# Nanobody replacements at the surface of an MPN domain

The target is an MPN domain-containing protein from Gammaproteobacteria. The site is a stretch of β-strand with its neighbouring helices and loops, where hydrophobic and charged side chains lie close together.

Target sequence: MYDYELTLPTAAKQILEKAAEILADTYLRGDTYANPDKVKEYLRFKLGGLERETFAVMLLDNQNRLIDYVELFYGTIDAASIYPREVVKLTLKENAAAVILAHNHPSGIAEPSQADKHITERLKQALALVDIRILDHIIIGEDSVSFAERGLL

Starting nanobody, 121 residues: QVQLVETGGGLVQPGGSLRLSCTASGFSITYHPMNWVRQAPGKGLEWLSSILPINGETLYADSVKGRFTISRDNAKNTLYLQMNSLQPDDTAVYFCAKSSSLGNIGNMNYWGQGTQVTVSS

The predicted pose of the binder on its target:
């Protein structure tokens, strides 16, 4: 656990949060199919500055529009910290048809770990039972890595 | 619509205790970081404590660690702050806040209106 030194928001952080919402309203919540590059850009704004490893879910409707972005788990990505039951419960509560998974590597190295691959497969299996597709898992470091582009889904 | 309402503030003597409540509507506190923040007279905002989604891991500022306890009741959609050993320096308006992301006050996107806590003899 790292120390928190919470301060008033900086202008830079406020600008990034507003940019993320503009990007979501323009490209992710409309009737337009979300471009993978716009998804990565959105996620970079949300996750790129975080000092703690954070696992998030983008909840999508049946037209792949963004319903909500939720940060569910904080800390190292592994079987002890990621609960498929809770992801399933959230997707059903929000009536999602699909999800995009995301997390950051505070180290800056976005290469998927074995733990990342394992939890992605577990979540894919759990969500498939309730007819919810995982469209991608995106890791944010200095660069972004897509599981889908890597053939890891 | 998202709403947060704090209750439980008041006047208390040094060394006393208070329990603050924050009732949320329009979202589930289970799935978001929830926070307590205070603003003392003439000072800026000071983060006090957070409780993380799902597993309920708790985090505390050094200034309140050991005296304050954050907790929640997910079924009542209510966040709590138990404050013990209160001192005059704890006099402030206390806010609960929902985060969009863990990290700093800038990630707290919804706030209650606050409740006044006054510690004096």
């Amino acid at each position: 656990m790292y120390d928190y030194e919470l301060t008033l928001p900086t202008a830079a952080k406020q600008i990034l949060e507003k940019a993320a919402e503009i990007l979501a309203d323009t490209y992710l919540r409309g009737d337009t199919y979300a471009n993978p590059d716009k998804v990565k850009e959105y996620l970079r704004f949300k996750l790129g500055g975080l000092e703690r490893e954070t696992f998030a879910v983008m909840l999508l409707d049946n037209q792949n529009r963004l319903i909500d972005y939720v940060e569910l788990f904080y800390g190292t990505i592994d079987a002890a910290s990621i609960y498929p039951r809770e992801v399933v419960k959230l997707t059903l509560k929000e009536n999602a048809a699909a999800v995009i998974l995301a997390h950051n590597h505070p180290s800056g190295i976005a290469e998927p770990s074995q733990a990342d691959k394992h939890i992605t497969e577990r979540l894919k299996q759990a969500l498939a039972l309730v007819d919810i597709r995982i469209l991608d898992h995106i890791i944010i470091g200095e660069d972004s890595v897509s599981f889908a582009e890597r053939g890891l889904l | 619509q998202v709403q947060l309402v704090e209750t439980g503030g008041g006047l208390v003597q040094p060394g006393g205790s208070l329990r603050l409540s924050c009732t949320a509507s329009g979202f589930s506190i289970t799935y978001h970081p929830m926070n307590w923040v205070r603003q003392a007279p003439g000072k800026g905002l000071e983060w006090l404590s957070s409780i993380l989604p799902i597993n309920g891991e708790t985090l505390y500022a050094d200034s309140v660690k050991g005296r304050f306890t954050i907790s929640r009741d997910n079924a009542k959609n209510t966040l709590y702050l138990q404050m013990n050993s209160l001192q005059p320096d704890d006099t402030a308006v206390y806010f609960c806040a929902k985060s969009s992301s863990l990290g700093n006050i800038g990630n707290m996107n919804y706030w209650g209106q606050g409740t006044q806590v006054t510690v004096s003899s």

None of these binders has been made or assayed, so structures and outcomes alike are predictions. Numbering is sequential along each chain and follows no antibody scheme.

At the start, the binder's CDR1 and CDR2 cover target Val70, Leu72, Phe73 and Tyr74, and binder Glu57 forms a salt bridge with target Arg52. CDR3 reaches target Glu71, Tyr74 and the N-terminal segment. Each candidate is built on the best design so far, the incumbent, and compared with it. Replaced residues always belong to the binder.

## Phenylalanine in place of Tyr31, tyrosine in place of His32

In CDR1, Tyr31 rests on target Leu72 and Leu90, and His32 on target Val70. The predicted effect on binding is favorable, and this candidate becomes the incumbent.

The pose shifts. Phe31 adds contact with target Lys89, while Tyr32 keeps its packing and hydrogen-bonds to target Asp68. Tyrosine's longer reach may help, though either replacement could be responsible.

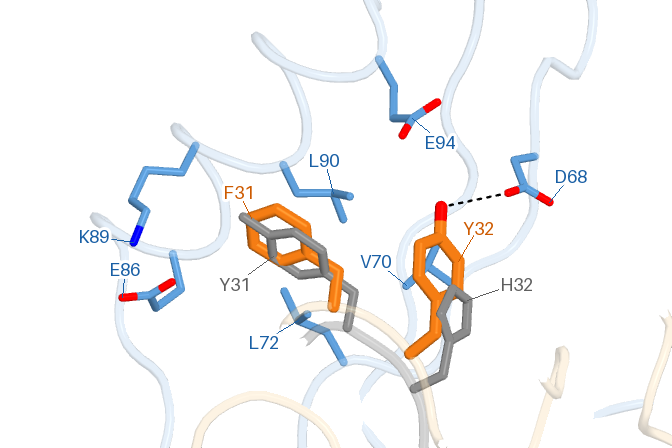
Phe31 and Tyr32 near target Asp68, Val70, Leu72 and Leu90, with old side chains gray, new ones orange and target residues blue. Only one of the repeated predictions is pictured each time, with dashes for its possible hydrogen bonds; the text follows the consensus of the predictions, so the two can differ.

## Tyrosine in place of Asn104

Asn104, in CDR3, only grazes target Thr10, Lys13 and Gln14. All told, the variant is predicted to bind far more weakly. It cannot be placed reliably on the target, perhaps because the loop has no room for a ring here.

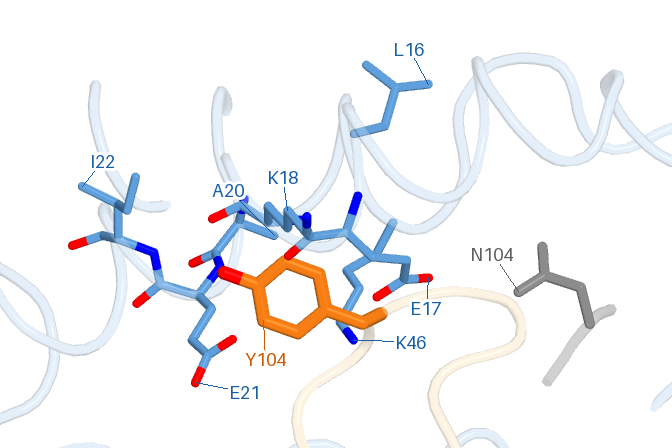
Tyr104, overlaid on the incumbent's pose, near target Glu17, Glu21 and Lys46.

## Tyrosine in place of Phe31, leucine in place of Ser50

Phe31 lies against target Leu72, Lys89 and Leu90; Ser50, in CDR2, has no lasting partner on the target. According to the model, the pair sharply decreases binding, and no dependable pose emerges. Since the starting design accommodates Tyr31, I suspect that Leu50 crowds the base of CDR2.

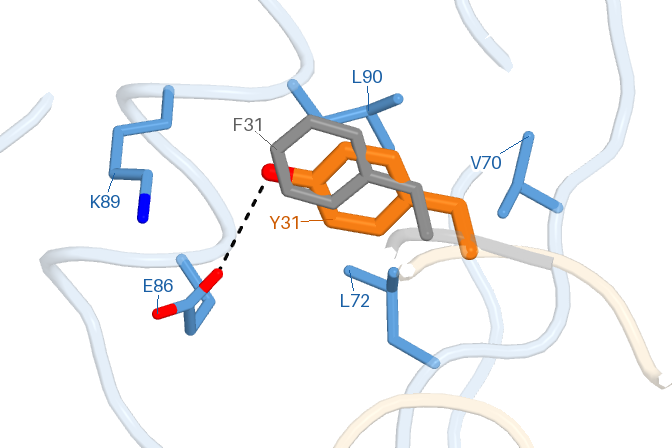
Tyrosine in place of Phe31, with target Leu72, Lys89 and Leu90.

## Glycine in place of Asn107

Asn107, in CDR3, leans on target Glu17. This candidate is expected to bind about as strongly as the incumbent, which stays.

Gly107 scarcely reaches the glutamate. Binder Phe31 gains target Lys93 and framework Trp47 gains target Thr7, while binder Ile54 loses target Tyr83. These small changes may cancel out.

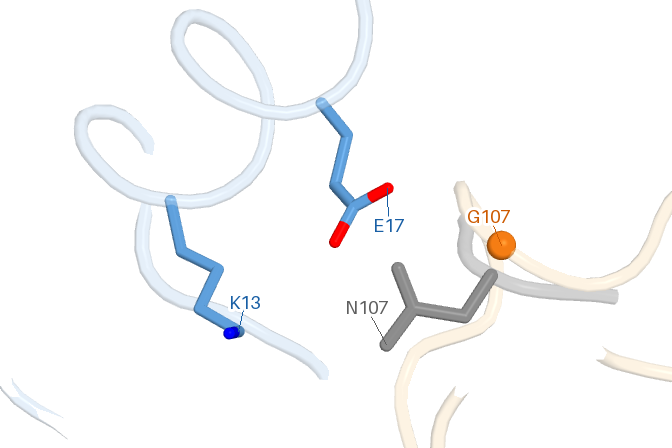
Glycine in place of Asn107, beside target Lys13 and Glu17.

## Glycine in place of Ser28, glutamine in place of Phe31

In CDR1, Ser28 brushes target Lys93, and Phe31 sits on target Leu72, Lys89 and Leu90. For binding, the prediction is favorable, and both replacements are carried forward.

Gln31 still touches both leucines and hydrogen-bonds to the side chain and backbone of target Glu86, while Gly28 makes no persistent contact. The pose shifts, and the gains include a hydrogen bond from binder Ser100 to the backbone of target Tyr69. Glutamine plausibly suits the polar rim of a hydrophobic patch, although glycine may also help the loop settle.

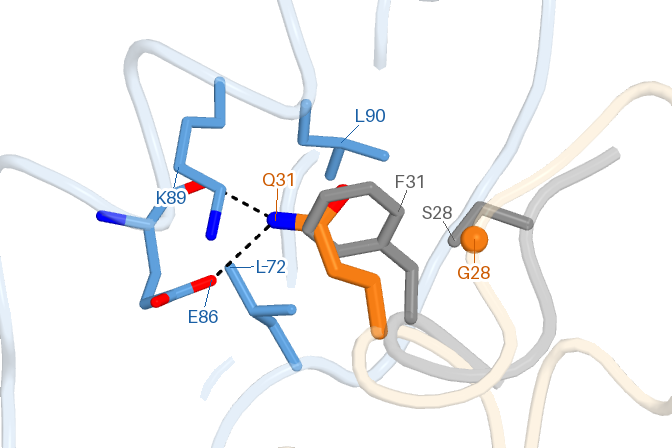
The Gln31 and Gly28 replacements, with target Leu72, Glu86, Lys89 and Leu90.

## Isoleucine in place of Asn55, asparagine in place of Leu102

Asn55, in CDR2, skims target Tyr74. Leu102, in CDR3, contacts target Glu5 and Tyr74, and its backbone hydrogen-bonds to target Glu71 and Tyr74. Overall, predicted binding is much weaker, with no credible pose. Losing hydrophobic cover on the tyrosine could explain it, but this pair cannot separate the two effects.

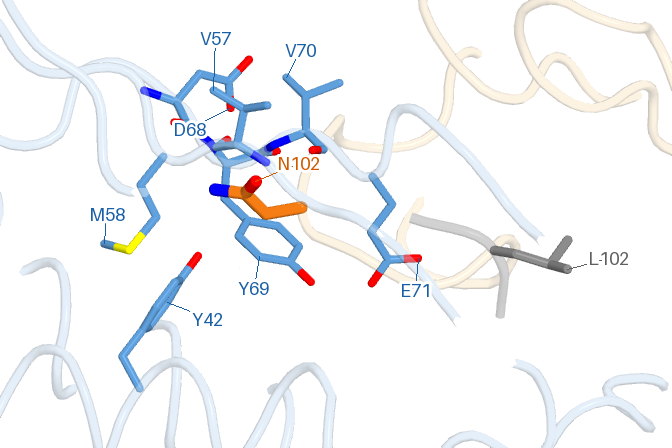
Asn102, superposed on the incumbent's pose, near target Tyr69, Val70 and Glu71.

## Arginine in place of Gln31, asparagine in place of Ile54

Gln31 hydrogen-bonds to target Glu86, and Ile54, in CDR2, nestles among target Leu72, Phe73, Tyr83 and Glu86. In the model, these replacements greatly reduce binding and leave the placement uncertain. Asparagine is probably too polar for that largely hydrophobic cluster, and arginine may not reproduce glutamine's hydrogen-bond geometry.

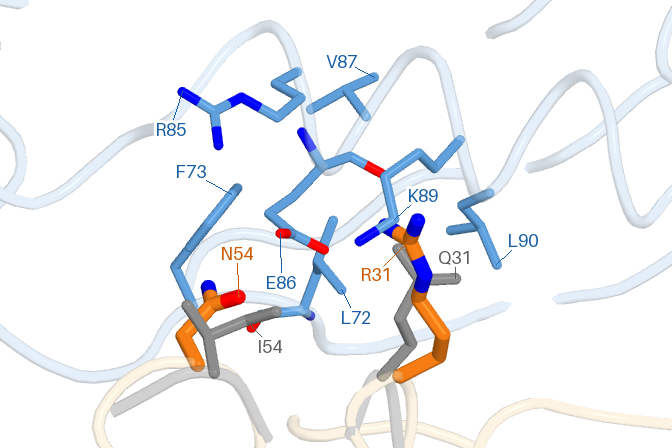
Arg31 and Asn54, laid onto the incumbent's pose, with target Leu72, Phe73 and Glu86.

## Leucine in place of Pro33, tyrosine in place of Pro53

Pro33, in CDR1, lightly touches target Glu71 and Tyr74; Pro53, in CDR2, fits against target Leu72 and Tyr74. The candidate is expected to bind far less strongly than the incumbent. No reliable complex results, possibly because both replacements add bulk while removing proline's restraint on the backbone.

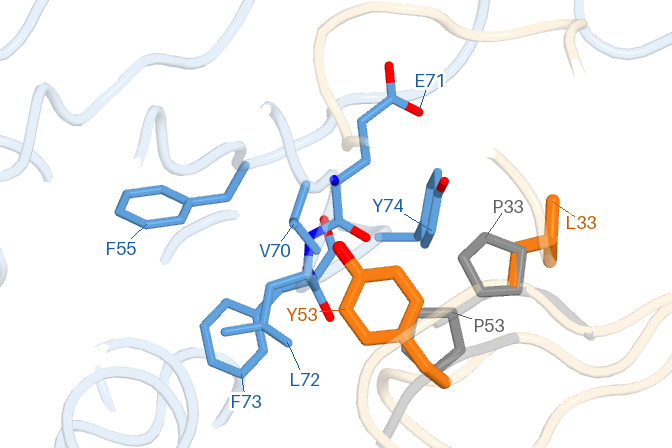
Tyr53 and Leu33, overlaid on the incumbent's pose, near target Glu71, Leu72 and Tyr74.

## Methionine in place of Pro33, serine in place of Ile54

Pro33 is just within reach of target Glu71 and Tyr74, while Ile54 occupies the cluster around target Phe73. The computed effect on binding is strongly unfavorable, and the pose is unresolved. Serine would give up much of isoleucine's packing, though methionine may do its own damage.

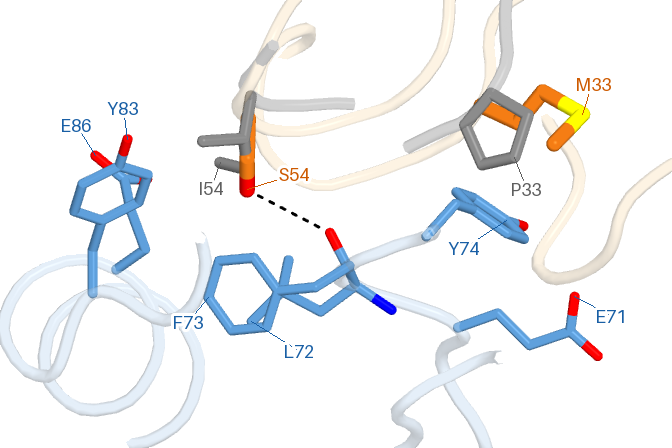
Ser54 and Met33 with target Leu72, Phe73, Tyr74 and Tyr83.

## Asparagine in place of Leu102

Leu102 lies against target Glu5 and Tyr74, and this time changes alone. All told, the variant is predicted to bind far more weakly, with no trustworthy pose. Asn102 is therefore enough to cause a large loss without Ile55. The likely reason is that a small amide cannot supply a broad nonpolar surface for the target's ring.

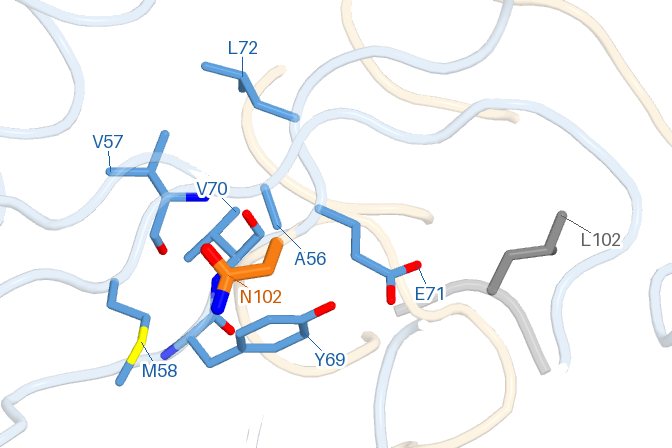
Asn102, placed on the incumbent's pose, near target Val70, Glu71 and Leu72.

## Phenylalanine in place of Gln31, threonine in place of Ser101

Gln31 engages target Leu72, Glu86 and Leu90, and Ser101, in CDR3, touches target Glu71. According to the model, the pair decreases binding.

Phe31 packs as it did earlier but cannot hydrogen-bond to target Glu86. Thr101 gains a hydrogen bond to target Glu71 as the backbone of binder Leu102 loses one. Binder Tyr32 and Lys98 also make new polar contacts with target Asp68, apparently without compensating. This fits a preference for glutamine at 31, though threonine may contribute.

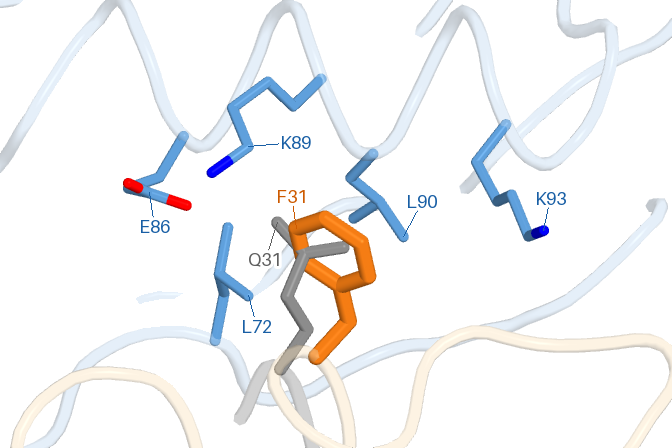
Phenylalanine in place of Gln31, with target Leu72, Glu86, Lys89 and Leu90.

## Asparagine in place of Ser100, tyrosine in place of Leu102

In CDR3, Ser100 hydrogen-bonds to the backbones of target Tyr69 and Glu71, and Leu102 contacts target Glu5, Glu71 and Tyr74. Predicted binding is about level with the incumbent's, so the pair is not adopted.

Asn100 keeps serine's bonds and adds target Asp68 and Val70. Tyr102 holds on to target Tyr74, which may be why it is tolerated, but drops leucine's other contacts. Several contacts with the target's N-terminus also disappear, so gains and losses may balance.

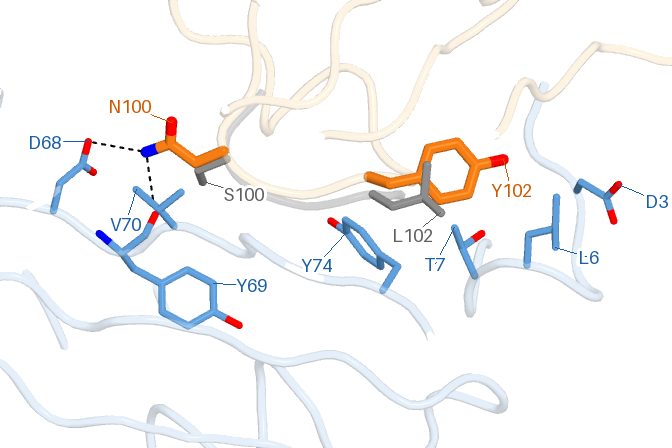
Tyr102 and Asn100 with target Asp68, Tyr69, Val70 and Tyr74.

## Tyrosine in place of Phe27, arginine in place of Gly103

Phe27, in CDR1, grazes target Lys93, and Gly103, in CDR3, has no regular target contact. The predicted effect on binding is very unfavorable, with no convincing pose. The old contacts do not explain this; CDR3 may need glycine's small size or backbone freedom.

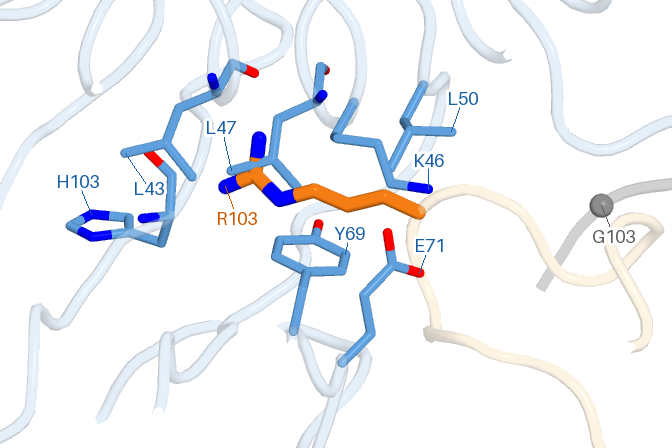
Arg103, overlaid on the incumbent's pose, near target Lys46, Leu50, Tyr69 and Glu71.

## Glutamine in place of Gly26, isoleucine in place of Pro53

Gly26, in CDR1, makes glancing contact with target Lys93, while Pro53 rests on target Leu72 and Tyr74. Taken together, the replacements give much weaker modelled binding and no settled orientation. Isoleucine is hydrophobic too, so proline's shape may be what matters, unless losing the glycine distorts CDR1.

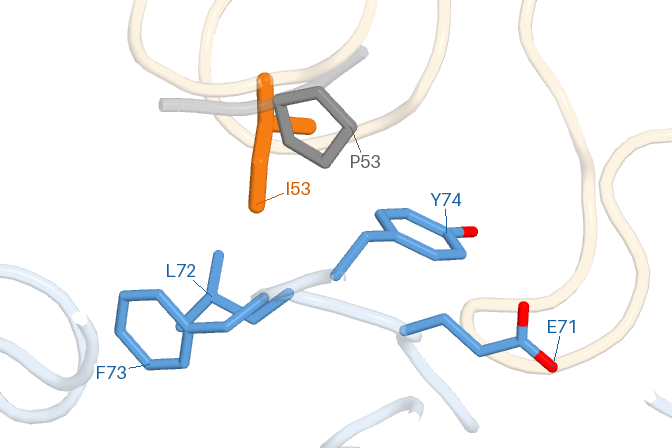
Ile53, superposed on the incumbent's pose, beside target Leu72, Phe73 and Tyr74.

## Glycine in place of Gln31, arginine in place of Gly103

Gln31 spans target Leu72, Glu86 and Leu90, whereas Gly103 has no consistent partner. The model shows a steep decrease in binding and cannot position the nanobody with confidence. Arg103 is common to this loss and an earlier one, but removing the glutamine side chain is also a plausible cause.

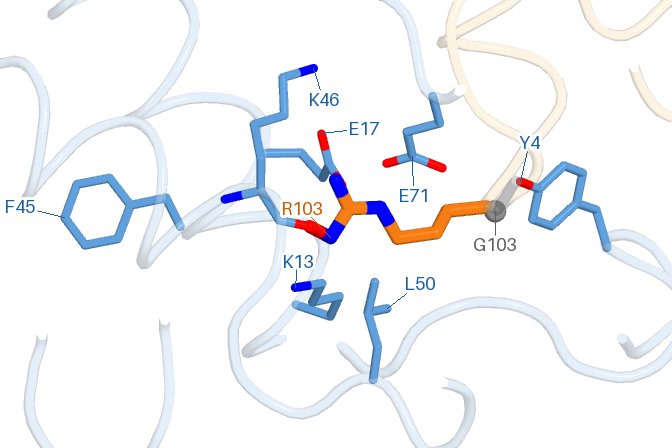
Arg103 with target Phe45, Lys46, Leu50 and Glu71.

## Tyrosine in place of Asn107

In the present incumbent, Asn107 hydrogen-bonds to target Glu17. The candidate is expected to bind far less strongly, and its pose is uncertain. Glycine was tolerated here in an earlier background, so the ring's bulk seems a likelier cause than loss of the amide.

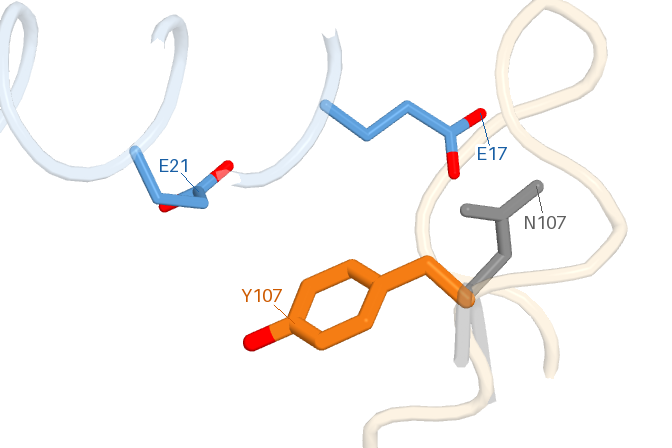
Tyr107, laid onto the incumbent's pose, near target Glu17 and Glu21.

## Asparagine in place of Ser100

Ser100 bonds to the backbones of target Tyr69 and Glu71, and now changes alone. The predicted effect on binding is favorable, making this the incumbent.

Asn100 preserves those bonds, hydrogen-bonds to target Asp68 and lies against target Val70. Elsewhere, binder Asn55 gains a bond to the backbone of target Tyr74, and binder Asn104 loses target Met1. The longer amide seems to engage more of the strand. By comparison, Tyr102 probably cancelled this benefit in the earlier pair.

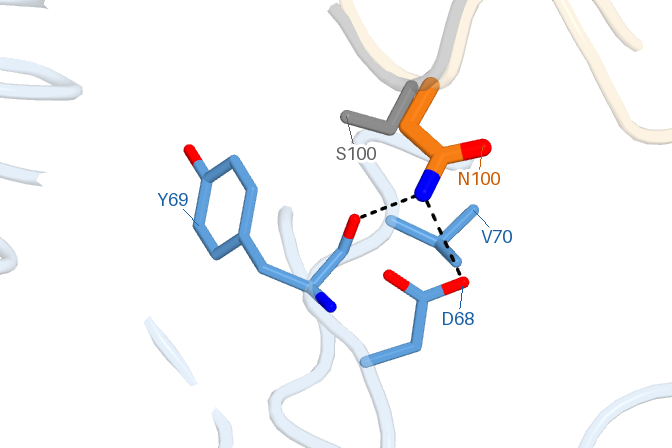
Asparagine in place of Ser100, against target Asp68, Tyr69 and Val70.

## Glutamine in place of Pro53, arginine in place of Ser101

Pro53 sits on target Leu72 and Tyr74, and Ser101 on target Glu71. All told, the variant is predicted to bind far more weakly, without a reliable pose. Arginine may be too large despite the nearby negative charge, and glutamine may spoil the compact fit of CDR2.

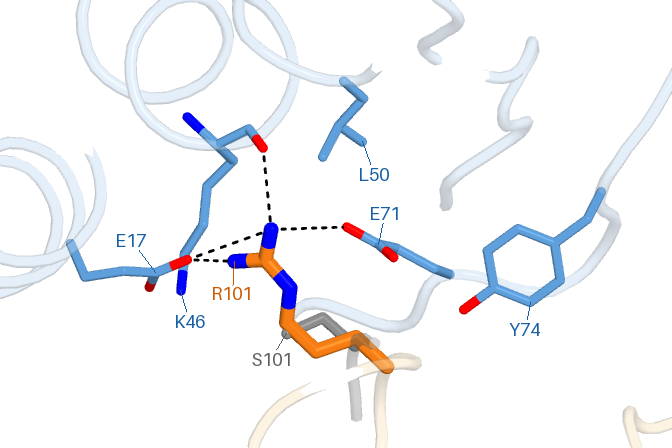
Arg101 with target Lys46, Leu50, Glu71 and Tyr74.

## What this target wants from a binder

The best design carries Gly28, Gln31, Tyr32 and Asn100. Its interface is confidently modelled, and its predicted binding is far better than that of the start.

Final sequence: QVQLVETGGGLVQPGGSLRLSCTASGFGITQYPMNWVRQAPGKGLEWLSSILPINGETLYADSVKGRFTISRDNAKNTLYLQMNSLQPDDTAVYFCAKSNSLGNIGNMNYWGQGTQVTVSS

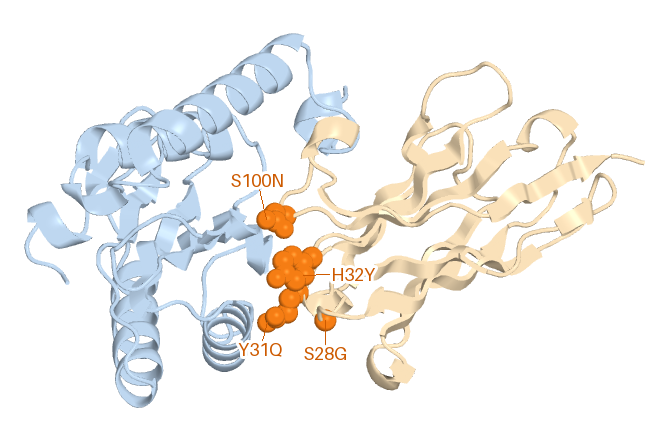
The whole final complex, with the target pale blue, the binder pale orange and side chains that differ from the start as orange spheres.

The predictions favor nonpolar cover over target Leu72, Phe73 and Tyr74, supplied by binder Leu52, Pro53, Ile54 and Leu102. The evidence is cleanest at 102, where leucine appears best, tyrosine is tolerated and asparagine is very costly. Pro53 and Ile54 were only replaced in pairs, always with large losses.

Around that core, they favor neutral side chains that both pack and hydrogen-bond to the target's acidic residues. Binder Gln31 reaches target Glu86, Tyr32 reaches target Glu94 in the final model, and Asn100 reaches target Asp68 and the strand backbone. Binder Glu57 retains its salt bridge with target Arg52, though its contribution is untested.

They disfavor tyrosine at binder positions 104 and 107. Less certainly, because the replacements came in pairs, they also disfavor arginine at 101 or 103, larger residues at 33 or 50, polar residues at 54 and the loss of proline at 53.